Scientist: The target is a bacterial carboxypeptidase regulatory-like domain-containing protein.

Target sequence: MNKLLFAVVFASFLASACSSGGPVNYPVAGEVILDGKPVGNKDDAVIRFETTDNKGNTSESFVVEGKYLVKLTEGNYKVSLTWSKKTGKILKTKIAGPGQESEEIIQMIPVKYGAQSTLKRDISAKNLRHDFDLKSK

Starting binder: NEEEKKVFDLIEKILKEDGVEVDESERKKILDDVLDFLKDNDGVDDEQIEVLIKQFIKKVLKEKKKKQ

This is the structural model for those sequences.
Amino acid sequence: MNKLLFAVVFASFLASACSSGGPVNYPVAGEVILDGKPVGNKDDAVIRFETTDNKGNTSESFVVEGKYLVKLTEGNYKVSLTWSKKTGKILKTKIAGPGQESEEIIQMIPVKYGAQSTLKRDISAKNLRHDFDLKSK
Amino acid sequence: NEEEKKVFDLIEKILKEDGVEVDESERKKILDDVLDFLKDNDGVDDEQIEVLIKQFIKKVLKEKKKKQ
């Protein structure tokens, strides 16, 4: 424990990182694949872990090149994913003025793994690798 | 401090490989966030550290786009 960073970061964490000495966090990692392809190339992809208790605590991270790393406490989690891909198509609206054009965004993740997800994972100190091999159909 | 130097070098490598430009304060934030993640976790290997760096780079880039 010979790191001096503790003192340097001290002031920046006082406002929001007030930990009450809660449960231990573990590094949880894995791969996310959809139809054999890595999720989250150039677009925004997010994996969310929500505890299954009544508190609804949520942890999330970006999925980058089909991989993620997130800190979680031990417990049972509902897992959901989003992957919002910009298609490059510019949406034209007759009402929008100049500079109000929007780019088409599609959701790549089937609803059964997103908004209606039933994916569950049990996280423990001996079970920190969780991969997701997803199918669009 | 050896770990800090390793993480710093990895951040610079990935920024260069991905062609990503961030300013000095953004580089320091990425470094600090990675080191904070690693502080209590001995089981994170080098491949996972690279994933973590890419995650924080993406976070910074999204915040940057909101301000343009």
């Amino acid at each position: 424990m010979n790191k001096l960073l503790f003192a340097v970061v001290f002031a920046s964490f006082l406002a929001s990182a007030c930990s009450s000495g809660g449960p231990v966090n573990y590094p949880v990692a894995g791969e996310v694949i959809l139809d054999g392809k890595p999720v989250g190339n150039k677009d925004d992809a997010v994996i969310r872990f929500e505890t299954t208790d009544n508190k609804g605590n949520t942890s999330e991270s970006f999925v980058v090149e089909g991989k993620y790393l997130v800190k979680l406490t031990e417990g049972n989690y509902k897992v959901s994913l989003t992957w919002s891909k910009k298609t490059g198509k510019i949406l034209k609206t007759k009402i929008a003025g100049p500079g109000q054009e929007s780019e088409e965004i599609i959701q790549m993740i089937p609803v059964k793994y997103g908004a209606q997800s039933t994916l569950k994972r049990d996280i423990s100190a001996k079970n920190l690798r969780h991969d997701f091999d997803l199918k669009s159909k | 401090n050896e770990e800090e130097k390793k993480v710093f070098d990895l951040i610079e490598k990935i920024l260069k490989e991905d062609g990503v430009e961030v300013d000095e304060s953004e580089r320091k934030k990425i470094l600090d966030d990675v080191l904070d993640f690693l502080k209590d976790n001995d089981g994170v290997d080098d491949e996972q550290i690279e994933v973590l760096i890419k995650q924080f780079i993406k976070k910074v880039l999204k915040e940057k786009k909101k301000k343009q």

Colleague: Every structure and change in binding discussed here is a computed prediction rather than a measurement.

Scientist: What happens with F37D, E47W and Q55Y in the binder?

Colleague: That variant ranks far lower, so the starting design remains the incumbent. F37, on helix 2, originally rests against target L69, V70 and K71. On helix 3, E47 forms a salt bridge with target K67, and Q55 hydrogen-bonds to target S61 and the backbone of F62 and L69. The variant has no reliable placement, and the blame cannot be apportioned.

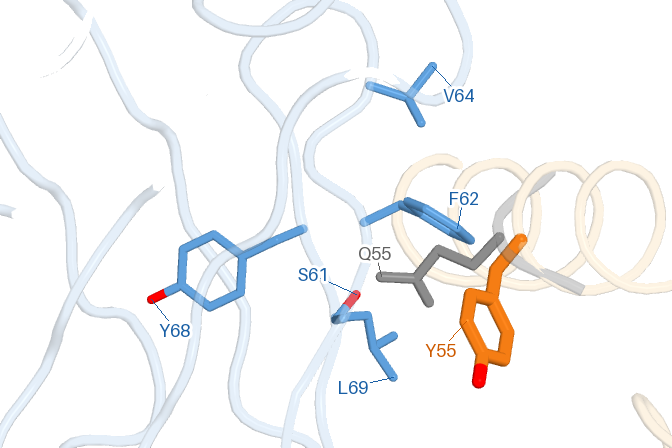
Q55Y near target S61, F62 and L69, with the old side chain gray, the new one orange and target residues blue. Dashes in these pictures mark polar contacts in a single prediction; some don't hold up in repeat predictions, and the text doesn't count them.

Scientist: How about L35S, N41D and V51T?

Colleague: Predicted affinity holds steady, and the incumbent stays. Position 35 makes no lasting contact, loop residue 41 still touches target P27, and threonine, shaped much like valine, keeps position 51 against target K67 and Y68.

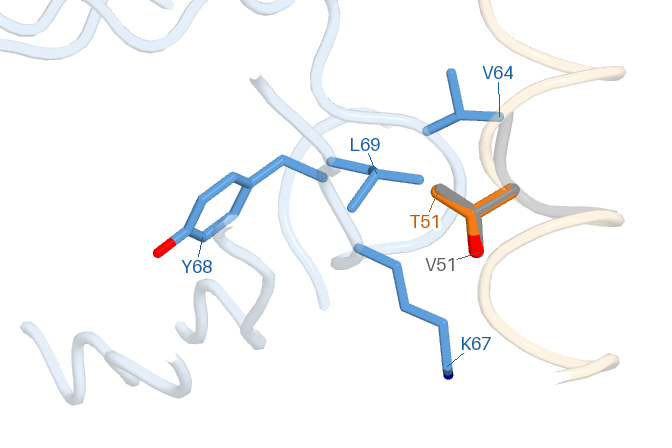
V51T beside target K67 and Y68.

Scientist: And E4H with F37L?

Colleague: Predicted affinity falls sharply. Position 4, on helix 1, has no steady partner. Leucine at 37 keeps target K71 but loses L69 and V70, and binder K58 loses its salt bridge to target D44. The smaller side chain probably covers this strand less well than a ring.

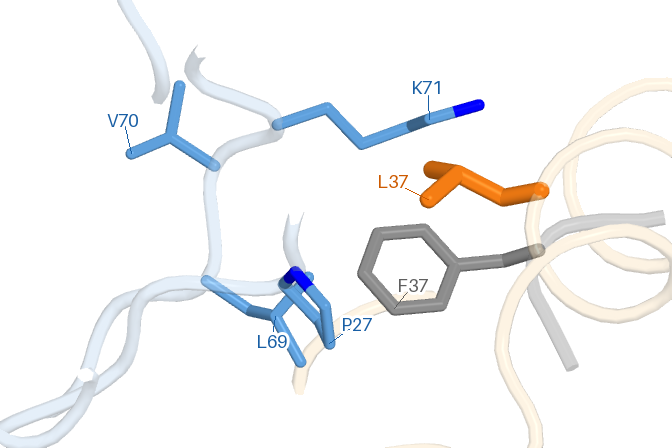
F37L near target L69, V70 and K71.

Scientist: What do E4F and K54R do?

Colleague: They leave the ranking about level and are not kept. Position 4 again stays out of the interface. R54 retains target V64 but loses lysine's salt bridge to target E65, suggesting that this pairing is dispensable here.

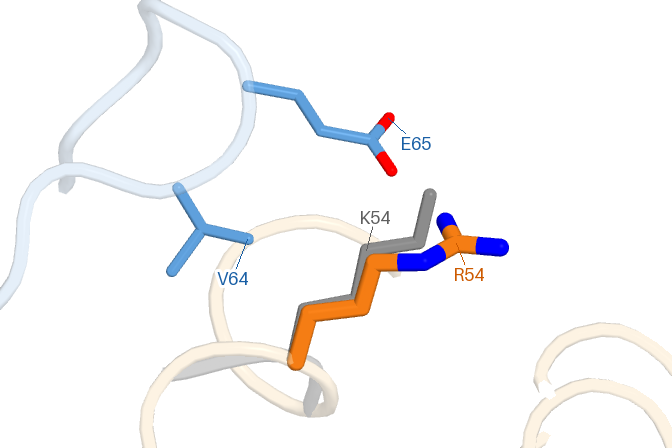
K54R near target V64 and E65, with the old binder overlaid on the new pose.

Scientist: Suppose F37L comes with L35I?

Colleague: This ranks far below the incumbent. Position 35 still has no steady contact, while L37 reaches target L69 and K71 but misses V70. Two large losses now share F37L, which points to the missing phenylalanine.

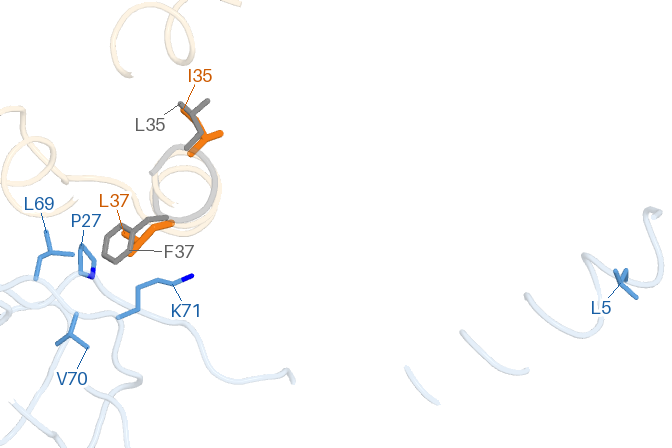
F37L and L35I, with target L69, V70 and K71.

Scientist: What about Q55V and K58Y on helix 3?

Colleague: There is a large fall in predicted affinity. Valine cannot make glutamine's side-chain hydrogen bonds and only grazes the target. Y58 lies against target K42 and V64, giving up lysine's bonds to target D43 and D44. The lost polar contacts may explain it, though neither mutation is isolated.

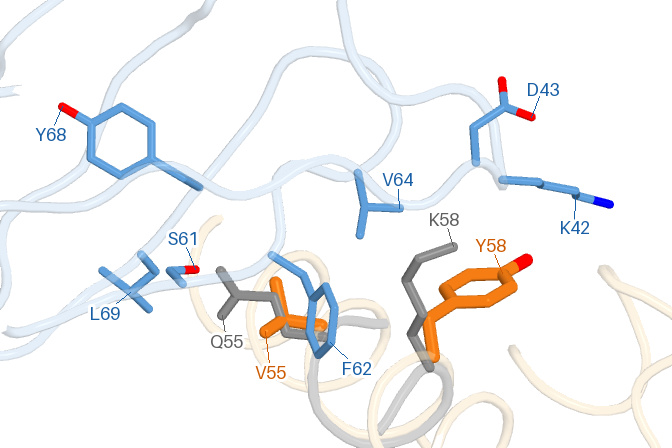
K58Y and Q55V near target K42, S61, F62 and V64.

Scientist: How do V44S and K54Y fare?

Colleague: They rank much lower. In the incumbent, loop residue V44 touches target P27, and K54 meets target V64 and E65. The mutations remove a small hydrophobic group and a positive charge, but the variant's position is too uncertain to show which matters.

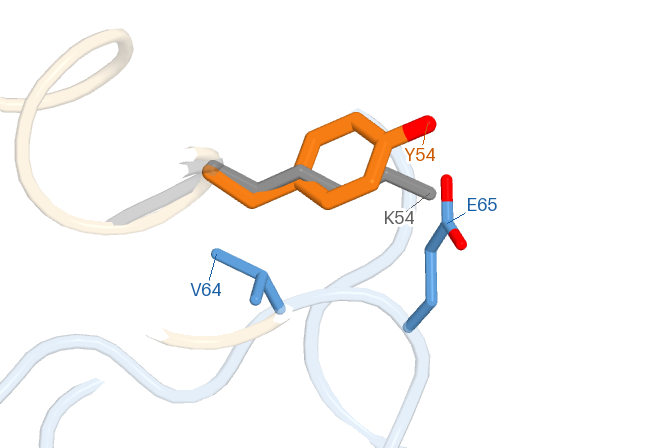
K54Y near target V64 and E65, with the variant overlaid on the earlier pose.

Scientist: And F37Y with K62H?

Colleague: Predicted affinity falls steeply. Y37 touches target L69 and K71 but not V70, and H62 replaces a salt bridge to target D44 with a hydrogen bond. Binder Q55 also loses its bond to target S61. The added hydroxyl may disturb the fit, though H62 could contribute too.

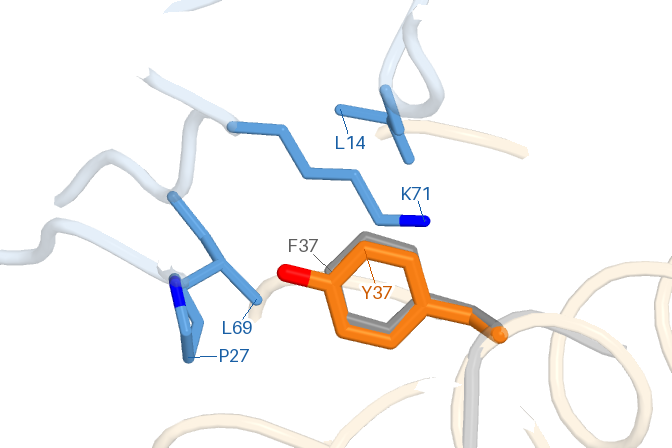
F37Y near target L69 and K71, with the old binder overlaid on the new pose.

Scientist: What comes of K59R and K62R?

Colleague: The rank hardly moves, so the incumbent stands. Position 59 only brushes target F62 either way, and R62 keeps the salt bridge with target D44. Both swaps preserve the charge, which may be why they are tolerated.

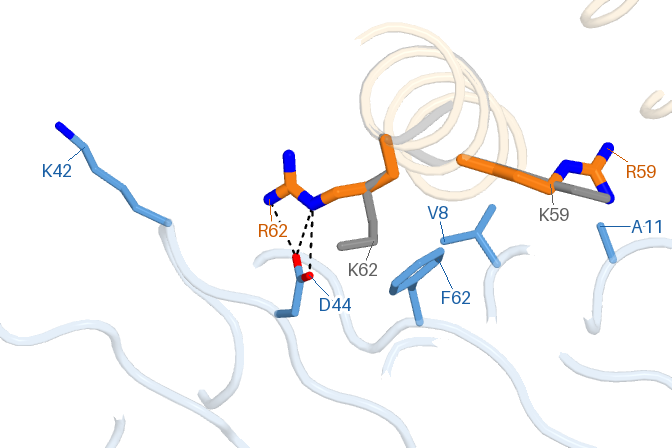
K62R and K59R near target D44 and F62, with the old binder overlaid on the new pose.

Scientist: What about L35K and F37H?

Colleague: The pair ranks far lower. Position 35 remains unengaged, and H37 keeps target L69 and K71 while losing V70. Leucine, tyrosine and histidine all miss that valine, suggesting that the patch suits phenylalanine's particular size and nonpolar ring.

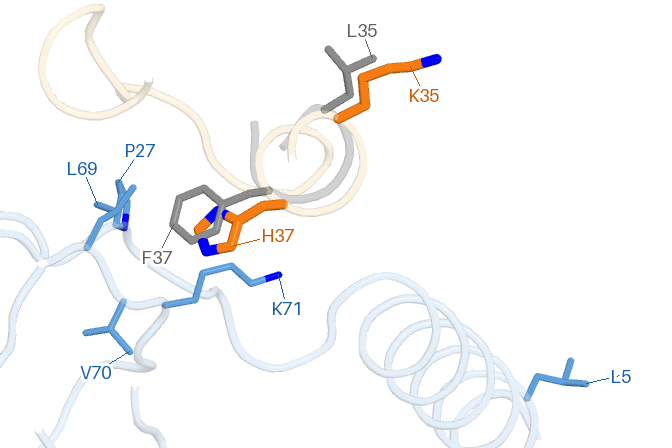
F37H and L35K, with target L69, V70 and K71.

Scientist: How does the binder respond to N41Q, K58E and K62R?

Colleague: Predicted affinity rises, and this becomes the incumbent. The longer Q41 trades target P27 for K71 and a hydrogen bond to the N25 backbone, while binder D40 gains a salt bridge to target K71. E58 keeps only target F62, but R62 now bonds to the target D43 backbone, as K58 did. The loop's new contacts may drive the gain, although the three mutations are not separated.

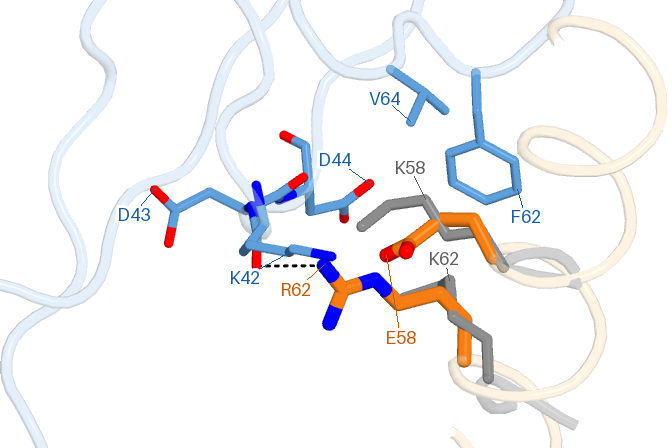
K58E and K62R near target D43, D44 and F62.

Scientist: From there, what do F37P, E58K and R62W give?

Colleague: A much lower rank, with no dependable model of the complex. Proline removes the ring covering target L69, V70 and K71 and may distort helix 2. The arginine bonded to target D43 goes too, and position 58 reverses charge, so the cause is uncertain.

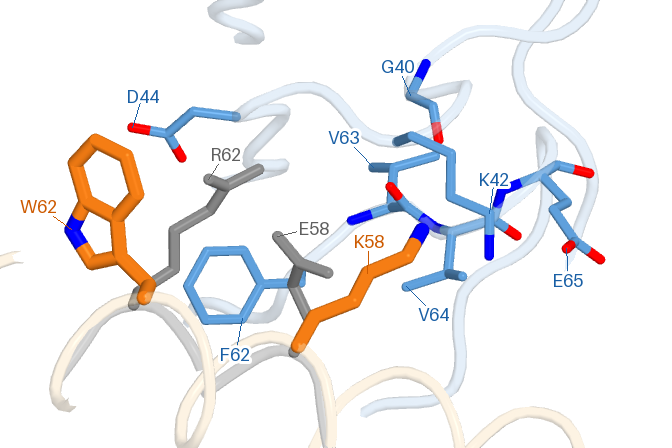
E58K and R62W near target D44 and F62, with the variant overlaid on the earlier pose.

Scientist: And Q41L with R62F?

Colleague: This variant ranks higher and takes over as incumbent. L41 gives up a hydrogen bond but nestles against target N25, Y26, P27 and K71, while binder D40 gains a hydrogen bond to target N25. Binder F62 loses arginine's backbone bond yet still lies against target D44 and F62. Nonpolar side chains plausibly suit the target's proline and aromatic rings, though either mutation could carry the gain.

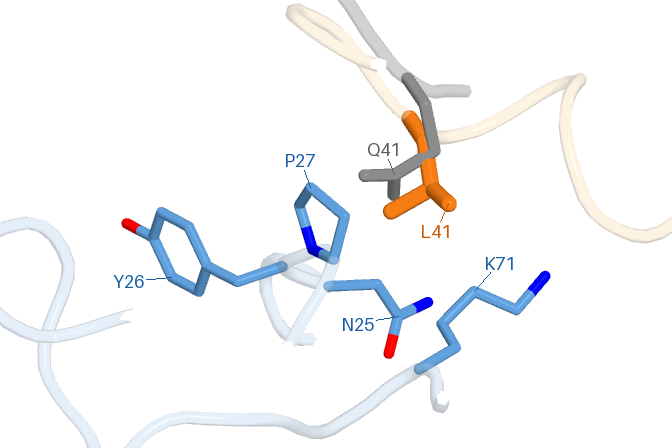
Q41L among target N25, Y26, P27 and K71.

Scientist: What happens with Q48W and V51Y?

Colleague: Predicted affinity falls a long way. In the incumbent, Q48 only skims target A29 and L69, while V51 sits against target K67 and Y68. Two bulky rings may not fit under helix 3, but there is no trustworthy pose to confirm that.

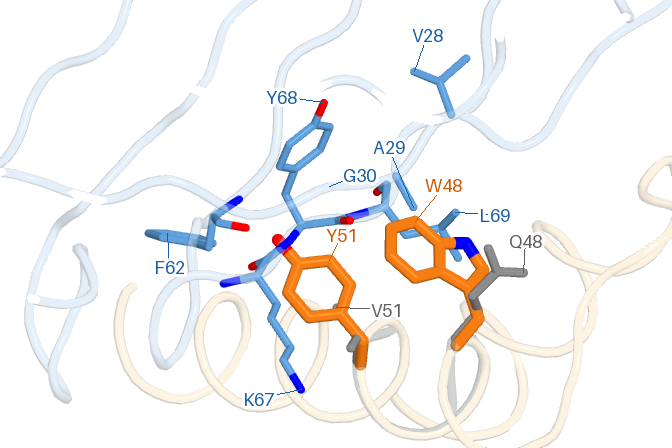
V51Y and Q48W near target A29, K67 and Y68, with the variant overlaid on the earlier pose.

Scientist: How about D36E, D40E and Q55K?

Colleague: They rank far lower, and the binder docks differently. E36 reaches target P27, and E40 leaves target N25 and K71 for L128 and R129. K55 touches target F62 but loses glutamine's hydrogen bonds. An amide both donates and accepts such bonds, whereas lysine only donates, which may contribute to the shift.

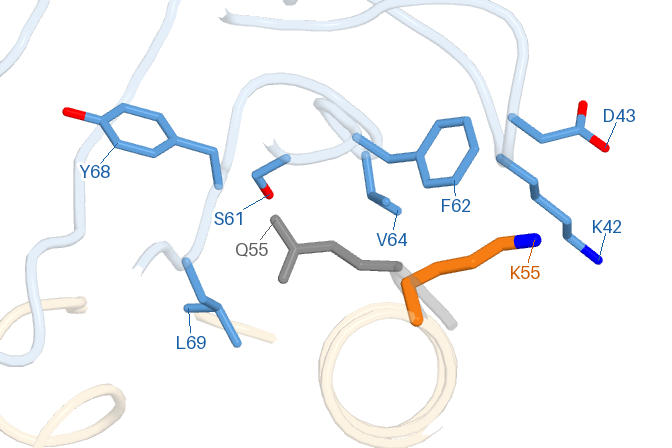
Q55K near target S61, F62 and L69.

Scientist: What do L52F and E58T do?

Colleague: Predicted affinity falls heavily. F52 touches target L69 just as leucine does. T58 keeps target F62, loses V64 and removes a negative charge near target D44. These contacts don't explain so large a loss.

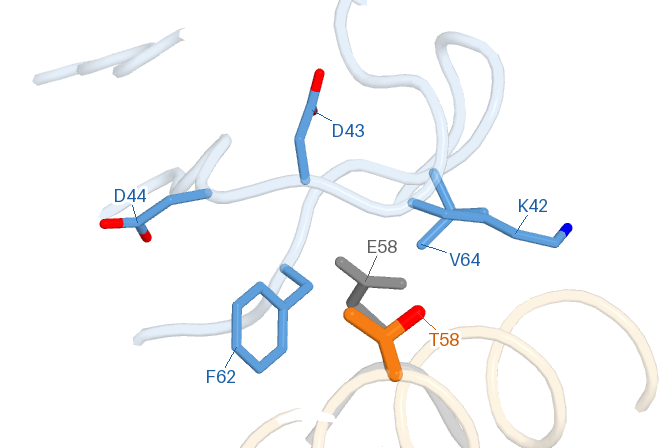
E58T near target D44, F62 and V64.

Scientist: And V44L with E58R?

Colleague: The ranking is essentially unchanged, so neither is adopted. L44 still touches target P27. R58 removes the like-charge pairing with target D44 and hydrogen-bonds to the target K42 backbone, while binder K65 gains a salt bridge to target D44. The contacts look favorable, yet bring no clear net gain.

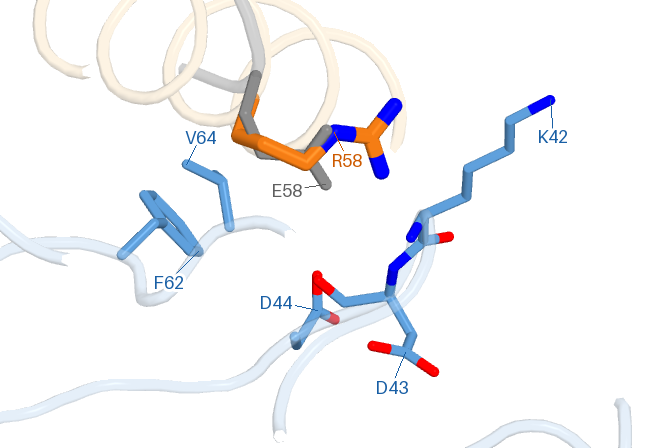
E58R beside target K42, D44 and F62.

Scientist: What if E58R comes with K65E?

Colleague: Predicted affinity rises, making this the incumbent. R58 again bonds to the target K42 backbone and lies along target K42, D43 and F62. Further along helix 3, position 65 goes from no steady contact to a salt bridge with target K86, despite sitting near the like-charged target D44. That bridge may help, but the previous variant also carries V44L, so the comparison doesn't isolate K65E.

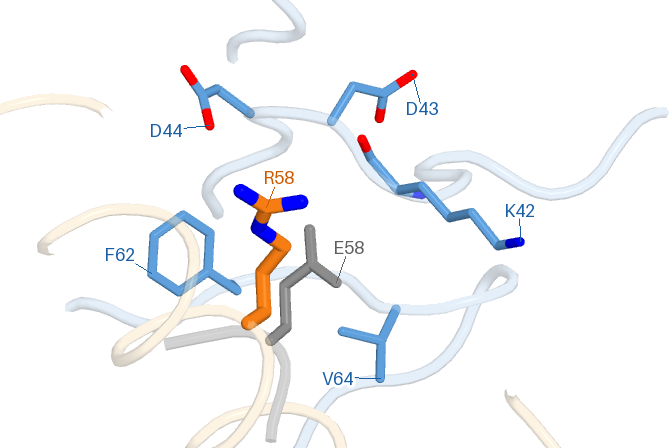
E58R beside target K42, D43 and F62.

Scientist: What about D40Y, Q55Y and R58S?

Colleague: That ranks far lower and cannot be placed reliably. It replaces the aspartate bonded to target N25 and K71, the glutamine bonded to target S61, F62 and L69, and the arginine bonded to target K42. Losing those polar anchors together is a likely cause.

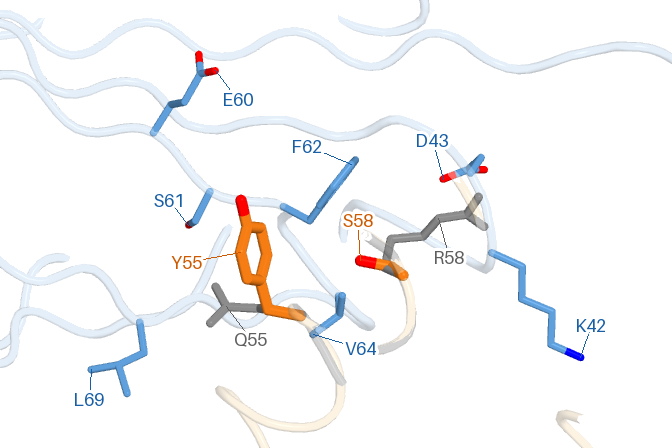
Q55Y and R58S near target K42, S61 and F62, with the variant overlaid on the earlier pose.

Scientist: Which design is best overall?

Colleague: The one carrying N41L, K58R, K62F and K65E relative to the start, which it far outranks. Its interface is predicted with confidence.

Final binder: NEEEKKVFDLIEKILKEDGVEVDESERKKILDDVLDFLKDLDGVDDEQIEVLIKQFIRKVLFEKEKKQ

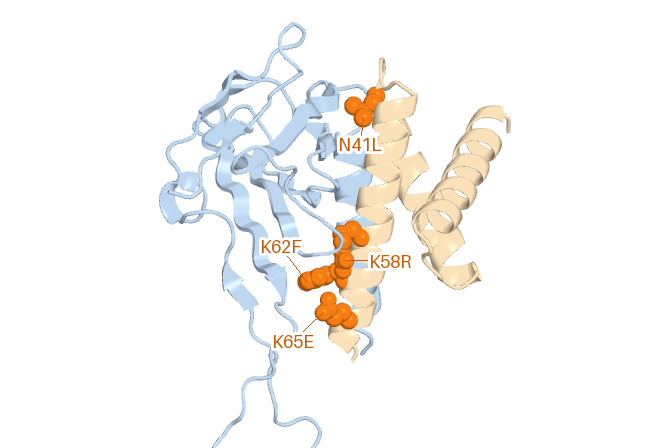
The final complex, with the target pale blue, the binder pale orange and side chains that differ from the start as orange spheres.

Scientist: So what does this target want from a binder?

Colleague: The predictions favor keeping phenylalanine at 37 against target L69, V70 and K71, and glutamine at 55 for hydrogen bonds to target S61 and the F62 and L69 backbone. Every variant replacing either ranks far lower, though always alongside other mutations.

In the binder loop, they favor aspartate at 40 for target N25 and K71, with hydrophobic residues at 41 and 44 against target P27. On helix 3, the preferred combination is arginine at 58 reaching the target K42 backbone, phenylalanine at 62 against the target's own F62, and glutamate at 65 paired with target K86.

Binder positions 4 and 35 offer no steady contact, while 51 tolerates threonine and 54 arginine. The predictions argue against adding aromatic bulk along helix 3 from 47 to 58, with the caution that those mutations also appear only in combinations.